The binder covered a broad face of the Knr4/Smi1-like domain-containing protein from Burkholderia. This surface joined several strands and a glycine-rich turn with helices and loops bearing charges of both signs. The binder was a helical minibinder of 71 residues. All structures and outcomes below were computed, with nothing measured at the bench.

Target sequence: MSIQFKRLGMSEAEIDQEERDSKRRFKASRRSEMIAVYHAPLPSAAELDQLEHQIGASLPLEYRQFLEAFNGGEPSGNLLWSGDREKVVNYLFSSTAPRSSTFSIMKNMEIYRKRFPSELICIGSAGGGDLILLSVKRDKVGGVYYWSHGLESESDGSGYWDNVELVSDSLSHFFDMLHD

Starting binder sequence: SRRARRRLERLARRFRRNFARARSIDDLEKLADPAMFEFRRLAKSAGLPTSLARTVHDEIVREAFRRKGLS

Modelled complex:
Amino acid sequence: MSIQFKRLGMSEAEIDQEERDSKRRFKASRRSEMIAVYHAPLPSAAELDQLEHQIGASLPLEYRQFLEAFNGGEPSGNLLWSGDREKVVNYLFSSTAPRSSTFSIMKNMEIYRKRFPSELICIGSAGGGDLILLSVKRDKVGGVYYWSHGLESESDGSGYWDNVELVSDSLSHFFDMLHD
Amino acid sequence: SRRARRRLERLARRFRRNFARARSIDDLEKLADPAMFEFRRLAKSAGLPTSLARTVHDEIVREAFRRKGLS
């Protein structure tokens, strides 16, 4: 895999630089959160087993391997052509980021509970508040989907697939589609 | 530059649309963090001040809350 992933969160040096550049300080709690995300460890096998328990499904092998190696991150190539439109991928979520953080897989699963098909899980943030989803059940396990926030149905949830588009049959192919 | 500012304006329009479709106050608040990430990334890559990114973001968020009757 030629794609690289920049670690999530911010080091203290990065925070100091951002404060200098913006001439604004982070609140102490926000600073602490970003540093904690930056230092989040790679997951143990037991932690990934616990994630599978929380999700109620096995992780597709390529995704488990991704979490073991990178545990989320900002992709080096972040542009995706799909559905006759260029899309932006912001970052993939972490399995060990603090549970309160928007970088956390399970935090995002909580935020978007019952807003996409139950066989899919949140794995990343895309442009404009959109999501990258991954199939963990039924047909096309390992398939990668794009969830368009702006096309979400206002119904009682009966249109969960209306704003969801298959973009790749596998995570490795999805990463190959990302470019500069 | 002017191209960089147009890119920022285009991103702002995308988030305005998505904020307008938000289902609840909680949804608006949770969209604000990804928006700030994208504005900061764009400002850095385009050589714009990050203070501009924060200003644009804050204006859009305040407008979204106002339209939902929360200003």
């Amino acid at each position: 895999m030629s794609i690289q992933f920049k670690r999530l969160g911010m080091s203290e040096a990065e925070i100091d630089q951002e404060e200098r550049d913006s001439k604004r300080r982070f609140k102490a709690s926000r600073r602490s959160e970003m540093i904690a995300v930056y230092h989040a460890p790679l997951p143990s096998a037991a932690e990934l087993d616990q994630l599978e328990h929380q999700i109620g499904a096995s992780l597709p092998l390529e995704y488990r391997q991704f979490l073991e190696a990178f545990n989320g991150g900002e992709p080096s190539g972040n542009l995706l052509w799909s559905g006759d439109r260029e899309k932006v991928v912001n970052y993939l979520f972490s399995s060990t980021a603090p549970r309160s953080s928007t970088f956390s897989i399970m935090k995002n699963m909580e935020i978007y509970r019952k807003r996409f098909p139950s066989e899919l899980i949140c794995i990343g943030s895309a442009g404009g508040g959109d999501l990258i989803l991954l199939s963990v059940k039924r047909d096309k396990v390992g398939g990668v989907y794009y969830w368009s926030h702006g096309l979400e149905s206002e119904s009682d949830g009966s249109g969960y697939w209306d704003n969801v588009e298959l973009v790749s049959d596998s995570l490795s192919h999805f990463f190959d589609m990302l470019h500069d | 530059s002017r191209r960089a500012r147009r890119r920022l304006e285009r991103l702002a329009r995308r988030f305005r649309r998505n904020f307008a479709r938000a289902r609840s106050i909680d949804d608006l608040e949770k969209l604000a963090d990804p928006a700030m990430f994208e504005f900061r990334r764009l400002a850095k890559s385009a050589g714009l001040p990050t203070s501009l990114a924060r200003t644009v973001h804050d204006e859009i968020v305040r407008e979204a809350f106002r339209r939902k009757g929360l200003s």

Each design added substitutions to the parent, the best binder up to that point.

The first design combined F15M and R41H. Binder Phe15, in helix 1, lay against target Gly128, while Arg41, in helix 2, hydrogen-bonded to target Asn90. By the model's reckoning, the variant was a weaker binder than the parent. It could not be placed reliably on the target, so no contacts explained the loss.

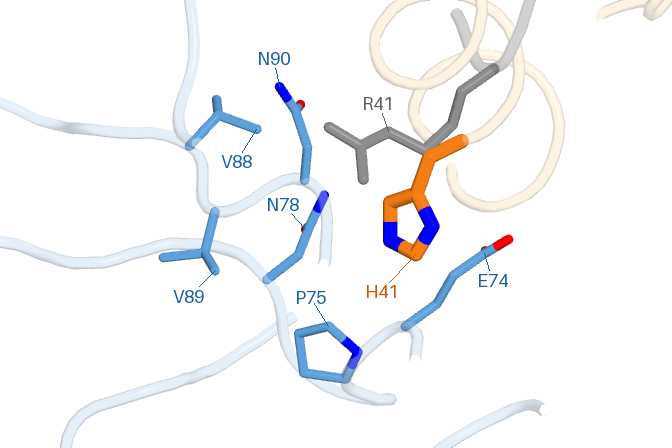
R41H is shown near target Glu74 and Asn90, with the old side chain gray, the new one orange and target residues blue. Here and below, any dashes link polar atoms that lie close in one sampled model; the description keeps to bonds found in a majority of the models.

The second design carried R40K and R54Y. Arg40 in helix 2 formed a salt bridge with target Glu18, and Arg54 in helix 3 rested on target Ser22 and Arg24. The predicted interaction gained greatly in strength, and this design became the parent. Lys40 kept the bridge, while Tyr54 packed against target Glu18, Ser22 and Arg24 and hydrogen-bonded to Glu18. Relief of repulsion between the arginines probably helped, although neither substitution was tested alone.

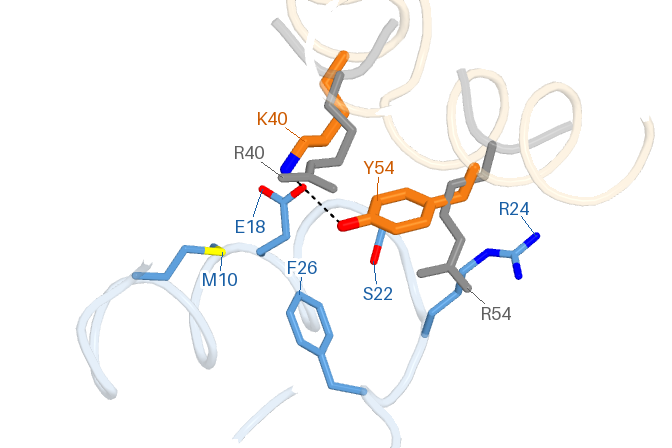
R54Y and R40K are shown with target Glu18, Ser22 and Arg24.

Next came N18M and R23L. Binder Asn18 hydrogen-bonded to the backbone of target Gly128, and Arg23, in the following loop, paired with target Glu152. Engineered into the parent, the substitutions were predicted to loosen binding severely. No dependable complex emerged, leaving the cause unresolved.

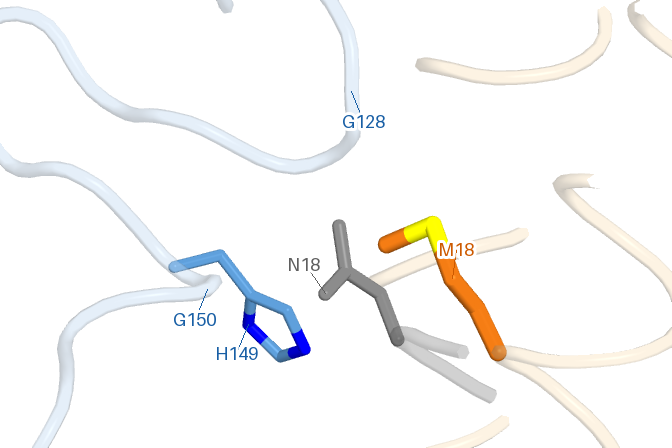
N18M is shown with target Gly128, His149 and Gly150.

S51D and Y54A both altered helix 3, where Ser51 touched target Ser22 and Tyr54 spanned target Glu18, Ser22 and Arg24. The model judged this variant a weaker binder than the parent. Asp51 gained a salt bridge to target Lys23, but Ala54 reached only Arg24. The new charge pair apparently could not replace the ring's packing and hydrogen bond.

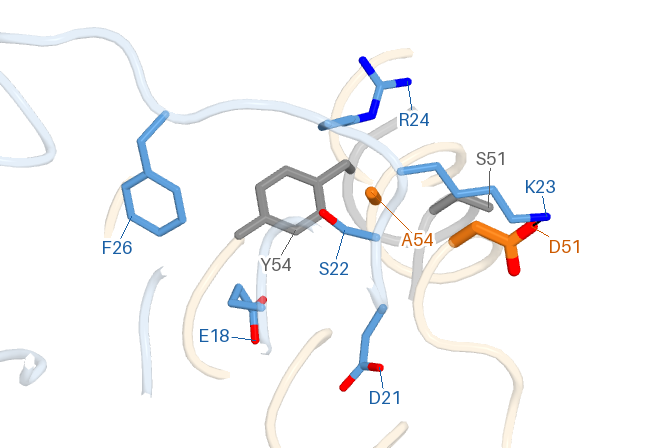
Y54A and S51D are shown with target Glu18, Ser22, Lys23 and Arg24.

The fifth design paired F15L with D26N. Phe15 sat on target Gly128, whereas Asp26 in helix 2 only grazed target Ile111. The modelled interaction lost much of its strength against the parent. Leu15 still met Gly128, but binder Glu38 lost its hold on target Asn90. Exchanging a flat ring for a branched side chain may have shifted the binder's seating, though D26N could have contributed.

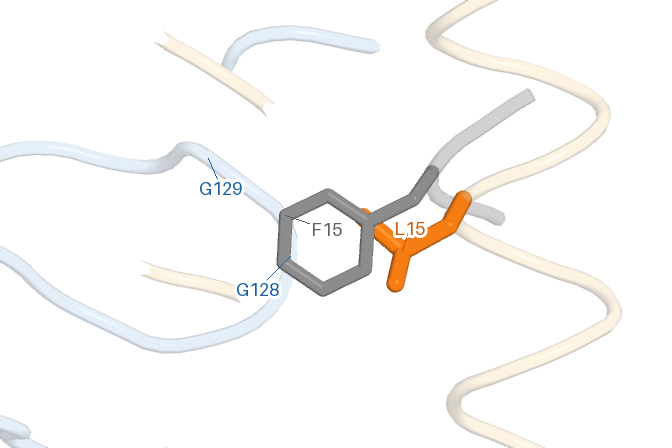
F15L is shown beside target Gly128 and Gly129.

R21H and T50Q followed. The binder's loop residue Arg21 contacted target Gly150 and the Glu152 backbone, and Thr50 in helix 3 touched target Asp21 and Ser22. Built into the parent, the pair roughly preserved predicted binding and was not retained. Both new residues largely withdrew from the target, while binder Lys30 gained a hydrogen bond to target Asn108. The old contacts seemed either minor or compensated.

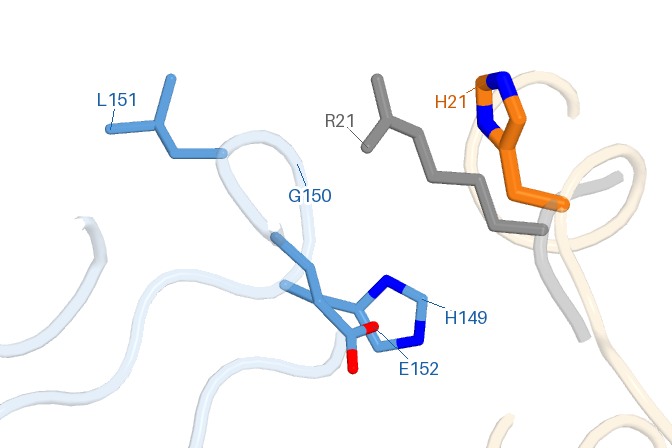
R21H is shown with target His149, Gly150 and Glu152.

The seventh design put E38P and R41K into helix 2. Glu38 and Arg41 both hydrogen-bonded to target Asn90, and Glu38 also bonded to the backbone of target Gly128. As computed, the variant was a far weaker binder than the parent, with no settled position on the target. Proline lacks both the carboxylate and a backbone amide hydrogen, so it plausibly removed an anchor and disturbed the helix.

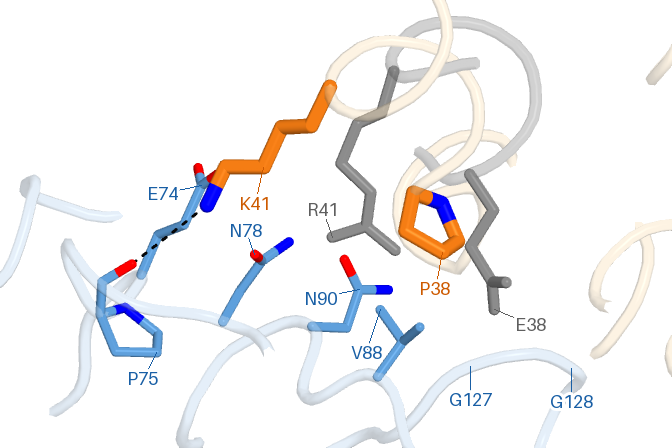
E38P and R41K are shown with target Asn90, Gly127 and Gly128.

F15N and D33T were then tried together. Phe15 covered target Gly128, while Asp33 in helix 2 formed a salt bridge with target Arg30 and a hydrogen bond with Thr102. The predicted interaction weakened sharply, and the binder's placement became uncertain. Loss of the ring, the charge pair or both could have been responsible.

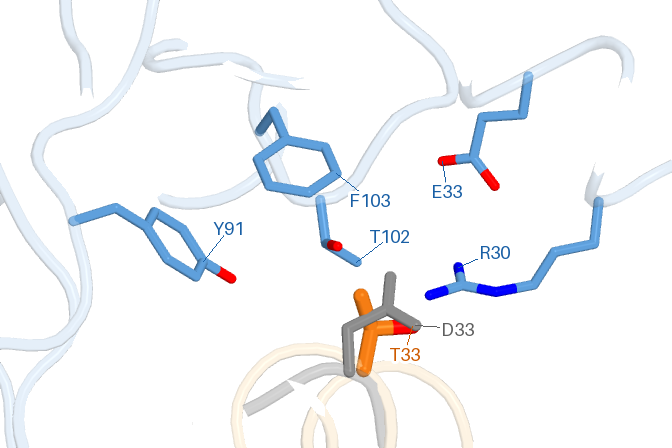
D33T is shown with target Arg30, Glu33 and Thr102.

The ninth design introduced F37Q and E38Q. Phe37 in helix 2 packed against target Glu74, Asn90 and Tyr91, and its neighbor Glu38 engaged target Asn90 and the glycine-rich turn. Placed in the parent, these substitutions greatly loosened modelled binding. No credible bound arrangement remained. Both designs that replaced Glu38 had fared badly, suggesting that it mattered, though neither isolated it.

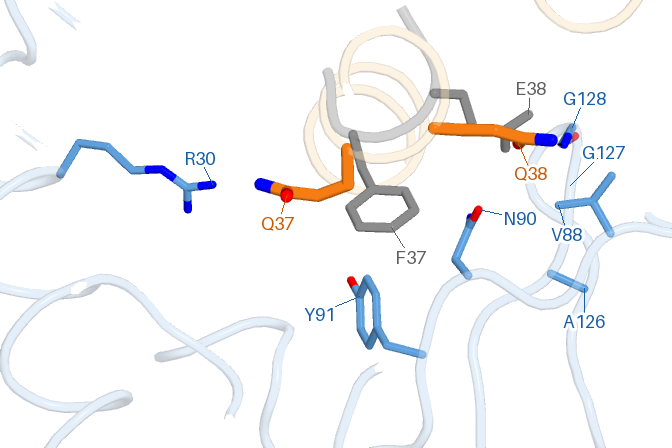
E38Q and F37Q are shown with target Asn90, Tyr91 and Gly128.

The tenth design combined F15Y and K30Q. Phe15 touched target Gly128, and Lys30 in helix 2 lay against target Thr102, Ile111 and the similarly charged Lys107. By the model's estimate, this was a far stronger binder, and it became the parent. Tyr15 hydrogen-bonded to the backbone of target Gly128 and Gly129. Gln30 bonded to target Asn108 and reached Tyr112, although binder Glu38 lost its bond to target Asn90. Removing repulsion while adding polar contacts offered a likely explanation.

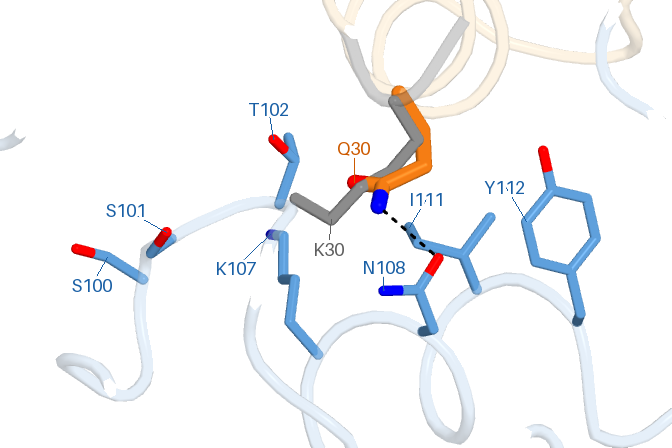
K30Q is shown with target Thr102, Lys107, Asn108 and Ile111.

R14A and R41K came next. Arg14 in helix 1 formed a salt bridge with target Asp130 and bonded to the Gly127 backbone, while Arg41 bonded to target Val89 and Asn90. The computed interaction lost strength against the parent. Ala14 made no lasting contact, and Lys41 paired with target Glu74 instead. Losing arginine's reach to the turn was a plausible cause, though not separable from R41K.

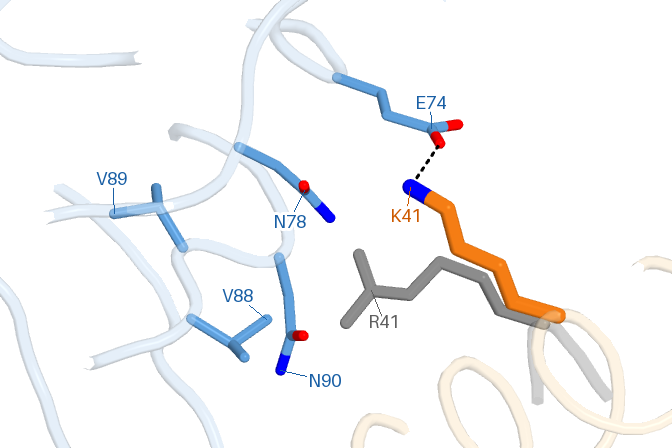
R41K is shown with target Glu74, Val89 and Asn90.

The twelfth design made D27E and P34F in helix 2. Asp27 paired with target Arg115, and Pro34 only skimmed target Asn90, Tyr91 and Ser125. Engineered into the parent, the substitutions tightened predicted binding, and both were carried forward. The longer Glu27 kept its salt bridge, packed against target Ile111 and Tyr112, and hydrogen-bonded to His149. Phe34 settled among target Tyr91, Phe93, Ser125 and Leu131. Added reach, hydrophobic burial or removal of a helical proline could each have helped.

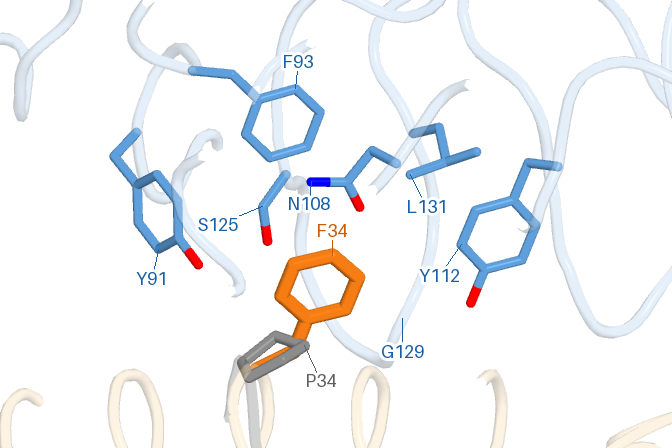
P34F is shown with target Tyr91, Phe93, Ser125 and Leu131.

Y15F was then paired with R41Q. Tyr15 bonded to the target's glycine-rich turn, and Arg41 engaged target Glu74, Val89 and Asn90. The model rated the variant about as good a binder as the parent, which stayed in place. Phe15 kept only its packing against Gly128, and Gln41 merely brushed target Asn78. Neither the hydroxyl nor the arginine appeared essential here.

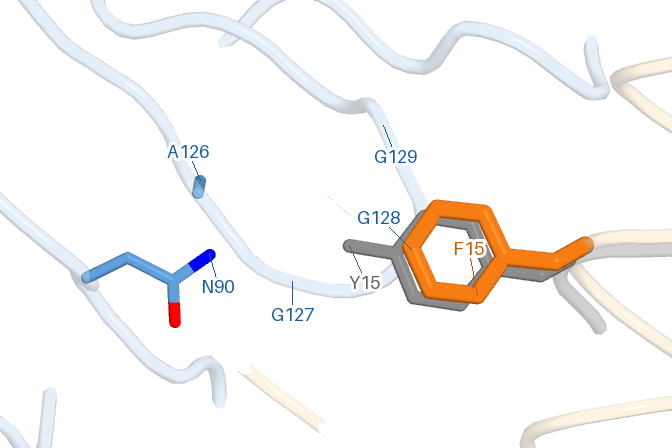
Y15F is shown with target Gly127, Gly128 and Gly129.

The fourteenth design carried K40L and S51N. Lys40 paired with target Glu18, and Ser51 touched target Ser22. The predicted interaction kept roughly its former strength, so the parent was unchanged. Asn51 still met Ser22, and Leu40 lost the salt bridge, but binder Lys44 took over the pairing with Glu18, perhaps compensating.

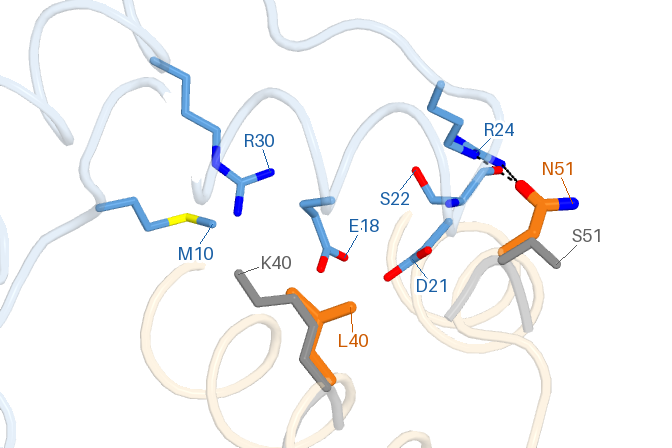
S51N and K40L are shown with target Glu18, Ser22 and Arg30.

N18L and F34A followed. Asn18 hydrogen-bonded to target Gly128 and His149, and Phe34 covered the patch around target Tyr91 and Leu131. Introduced into the parent, they approximately preserved modelled binding and were not adopted. Leu18 still packed against His149, while Ala34 scarcely reached the patch. A new salt bridge from binder Asp26 to target Lys107 may have offset the losses, or the large ring may have mattered less than its contacts implied.

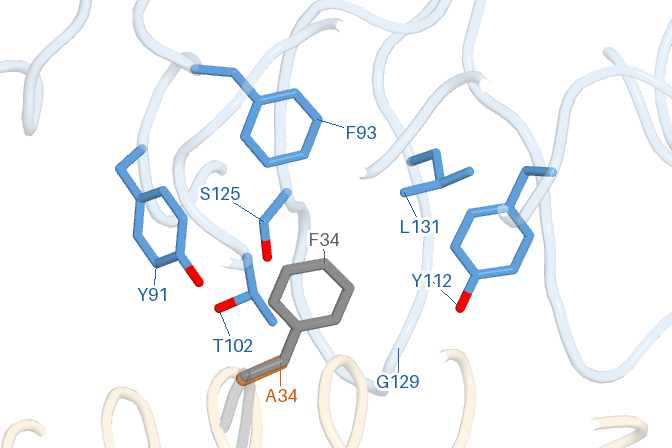
F34A is shown with target Tyr91, Phe93 and Leu131.

The sixteenth design combined R23Y and R41E. Arg23 paired with target Glu152 but lay close to target Arg115, and Arg41 paired with target Glu74. By the model's reckoning, the variant bound about as well as the parent, which was kept. Tyr23 leaned on Arg115, and Glu41 faced Glu74 with a like charge. Repulsion relieved at one site might have balanced repulsion added at the other, but the contacts did not settle this.

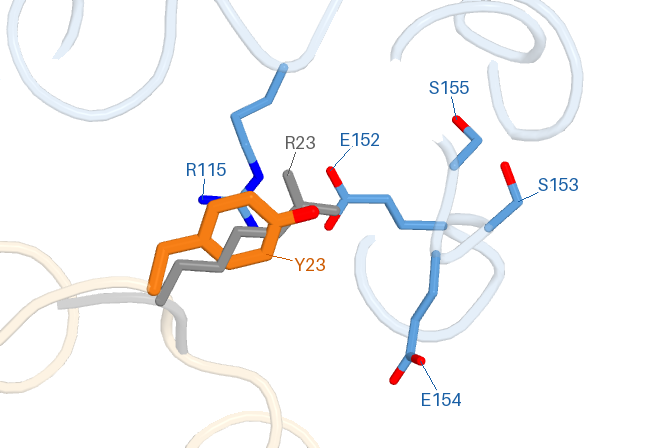
R23Y is shown with target Arg115, Glu152 and Ser153.

Y15F returned with R23H. Tyr15 bonded to target Gly128 and Gly129, and Arg23 to target Glu152 and Ser153. The computed interaction held about the parent's strength, and the parent remained. Phe15 stayed against Gly128, and His23 hydrogen-bonded to target Arg115. Again the ring seemed sufficient at position 15, hinting that K30Q had contributed substantially to their earlier joint gain.

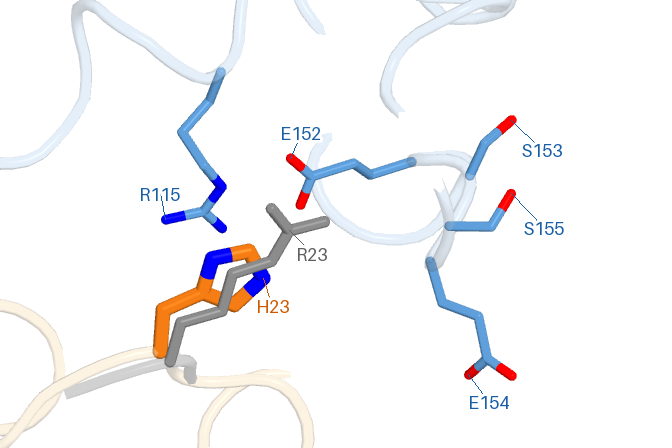
R23H is shown with target Arg115, Glu152 and Ser153.

The eighteenth design made Y15E and E27Q. Tyr15 covered the target's glycine-rich turn, while Glu27 engaged target Arg115 and His149. Added to the parent, the substitutions loosened predicted binding. Glu15 hardly reached Gly128, and Gln27 traded the Arg115 salt bridge for a hydrogen bond and lost His149. Both the missing ring and the missing charge pair could have contributed.

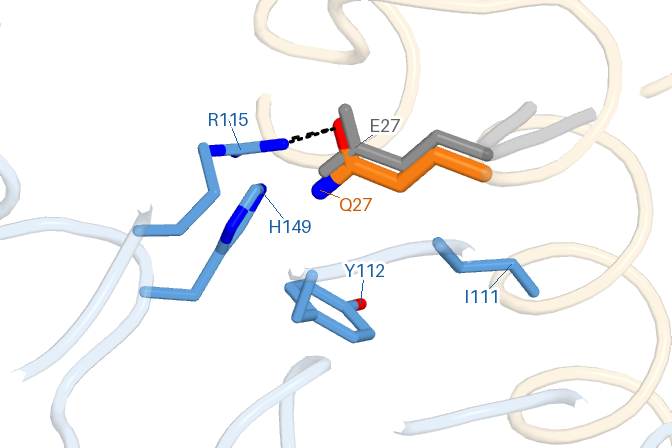
E27Q is shown with target Ile111, Tyr112, Arg115 and His149.

The best design overall was the twelfth, carrying F15Y, D27E, K30Q, P34F, R40K and R54Y. It had a confidently modelled interface and was predicted to bind far more strongly than the starting binder.

Final binder sequence: SRRARRRLERLARRYRRNFARARSIDELEQLADFAMFEFKRLAKSAGLPTSLAYTVHDEIVREAFRRKGLS

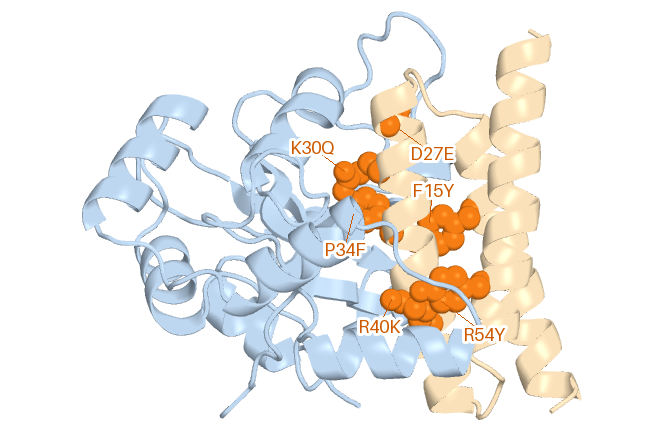
The final complex is shown with the target pale blue, the binder pale orange and side chains differing from the start as orange spheres.

Because substitutions came in pairs, the preferences of individual positions remained inferences. At the target's glycine-rich turn, the predictions favored an aromatic ring at binder position 15, either tyrosine or phenylalanine, supported by binder Arg14 and Glu38. Along helix 2, they favored glutamate at 27 facing target Arg115, neutral glutamine at 30 near target Lys107 and Asn108, aspartate at 33 near target Arg30, and phenylalanine at 37 against target Tyr91. In helix 3, they favored tyrosine at 54 between target Glu18 and Arg24.

Binder positions 18, 21, 23, 34, 40, 41, 50 and 51 each tolerated a substitution in at least one setting. The predictions argued against positive side chains at 30 and 54, nonaromatic residues at 15, truncation to alanine at 14 or 54, and proline in the contact face of helix 2.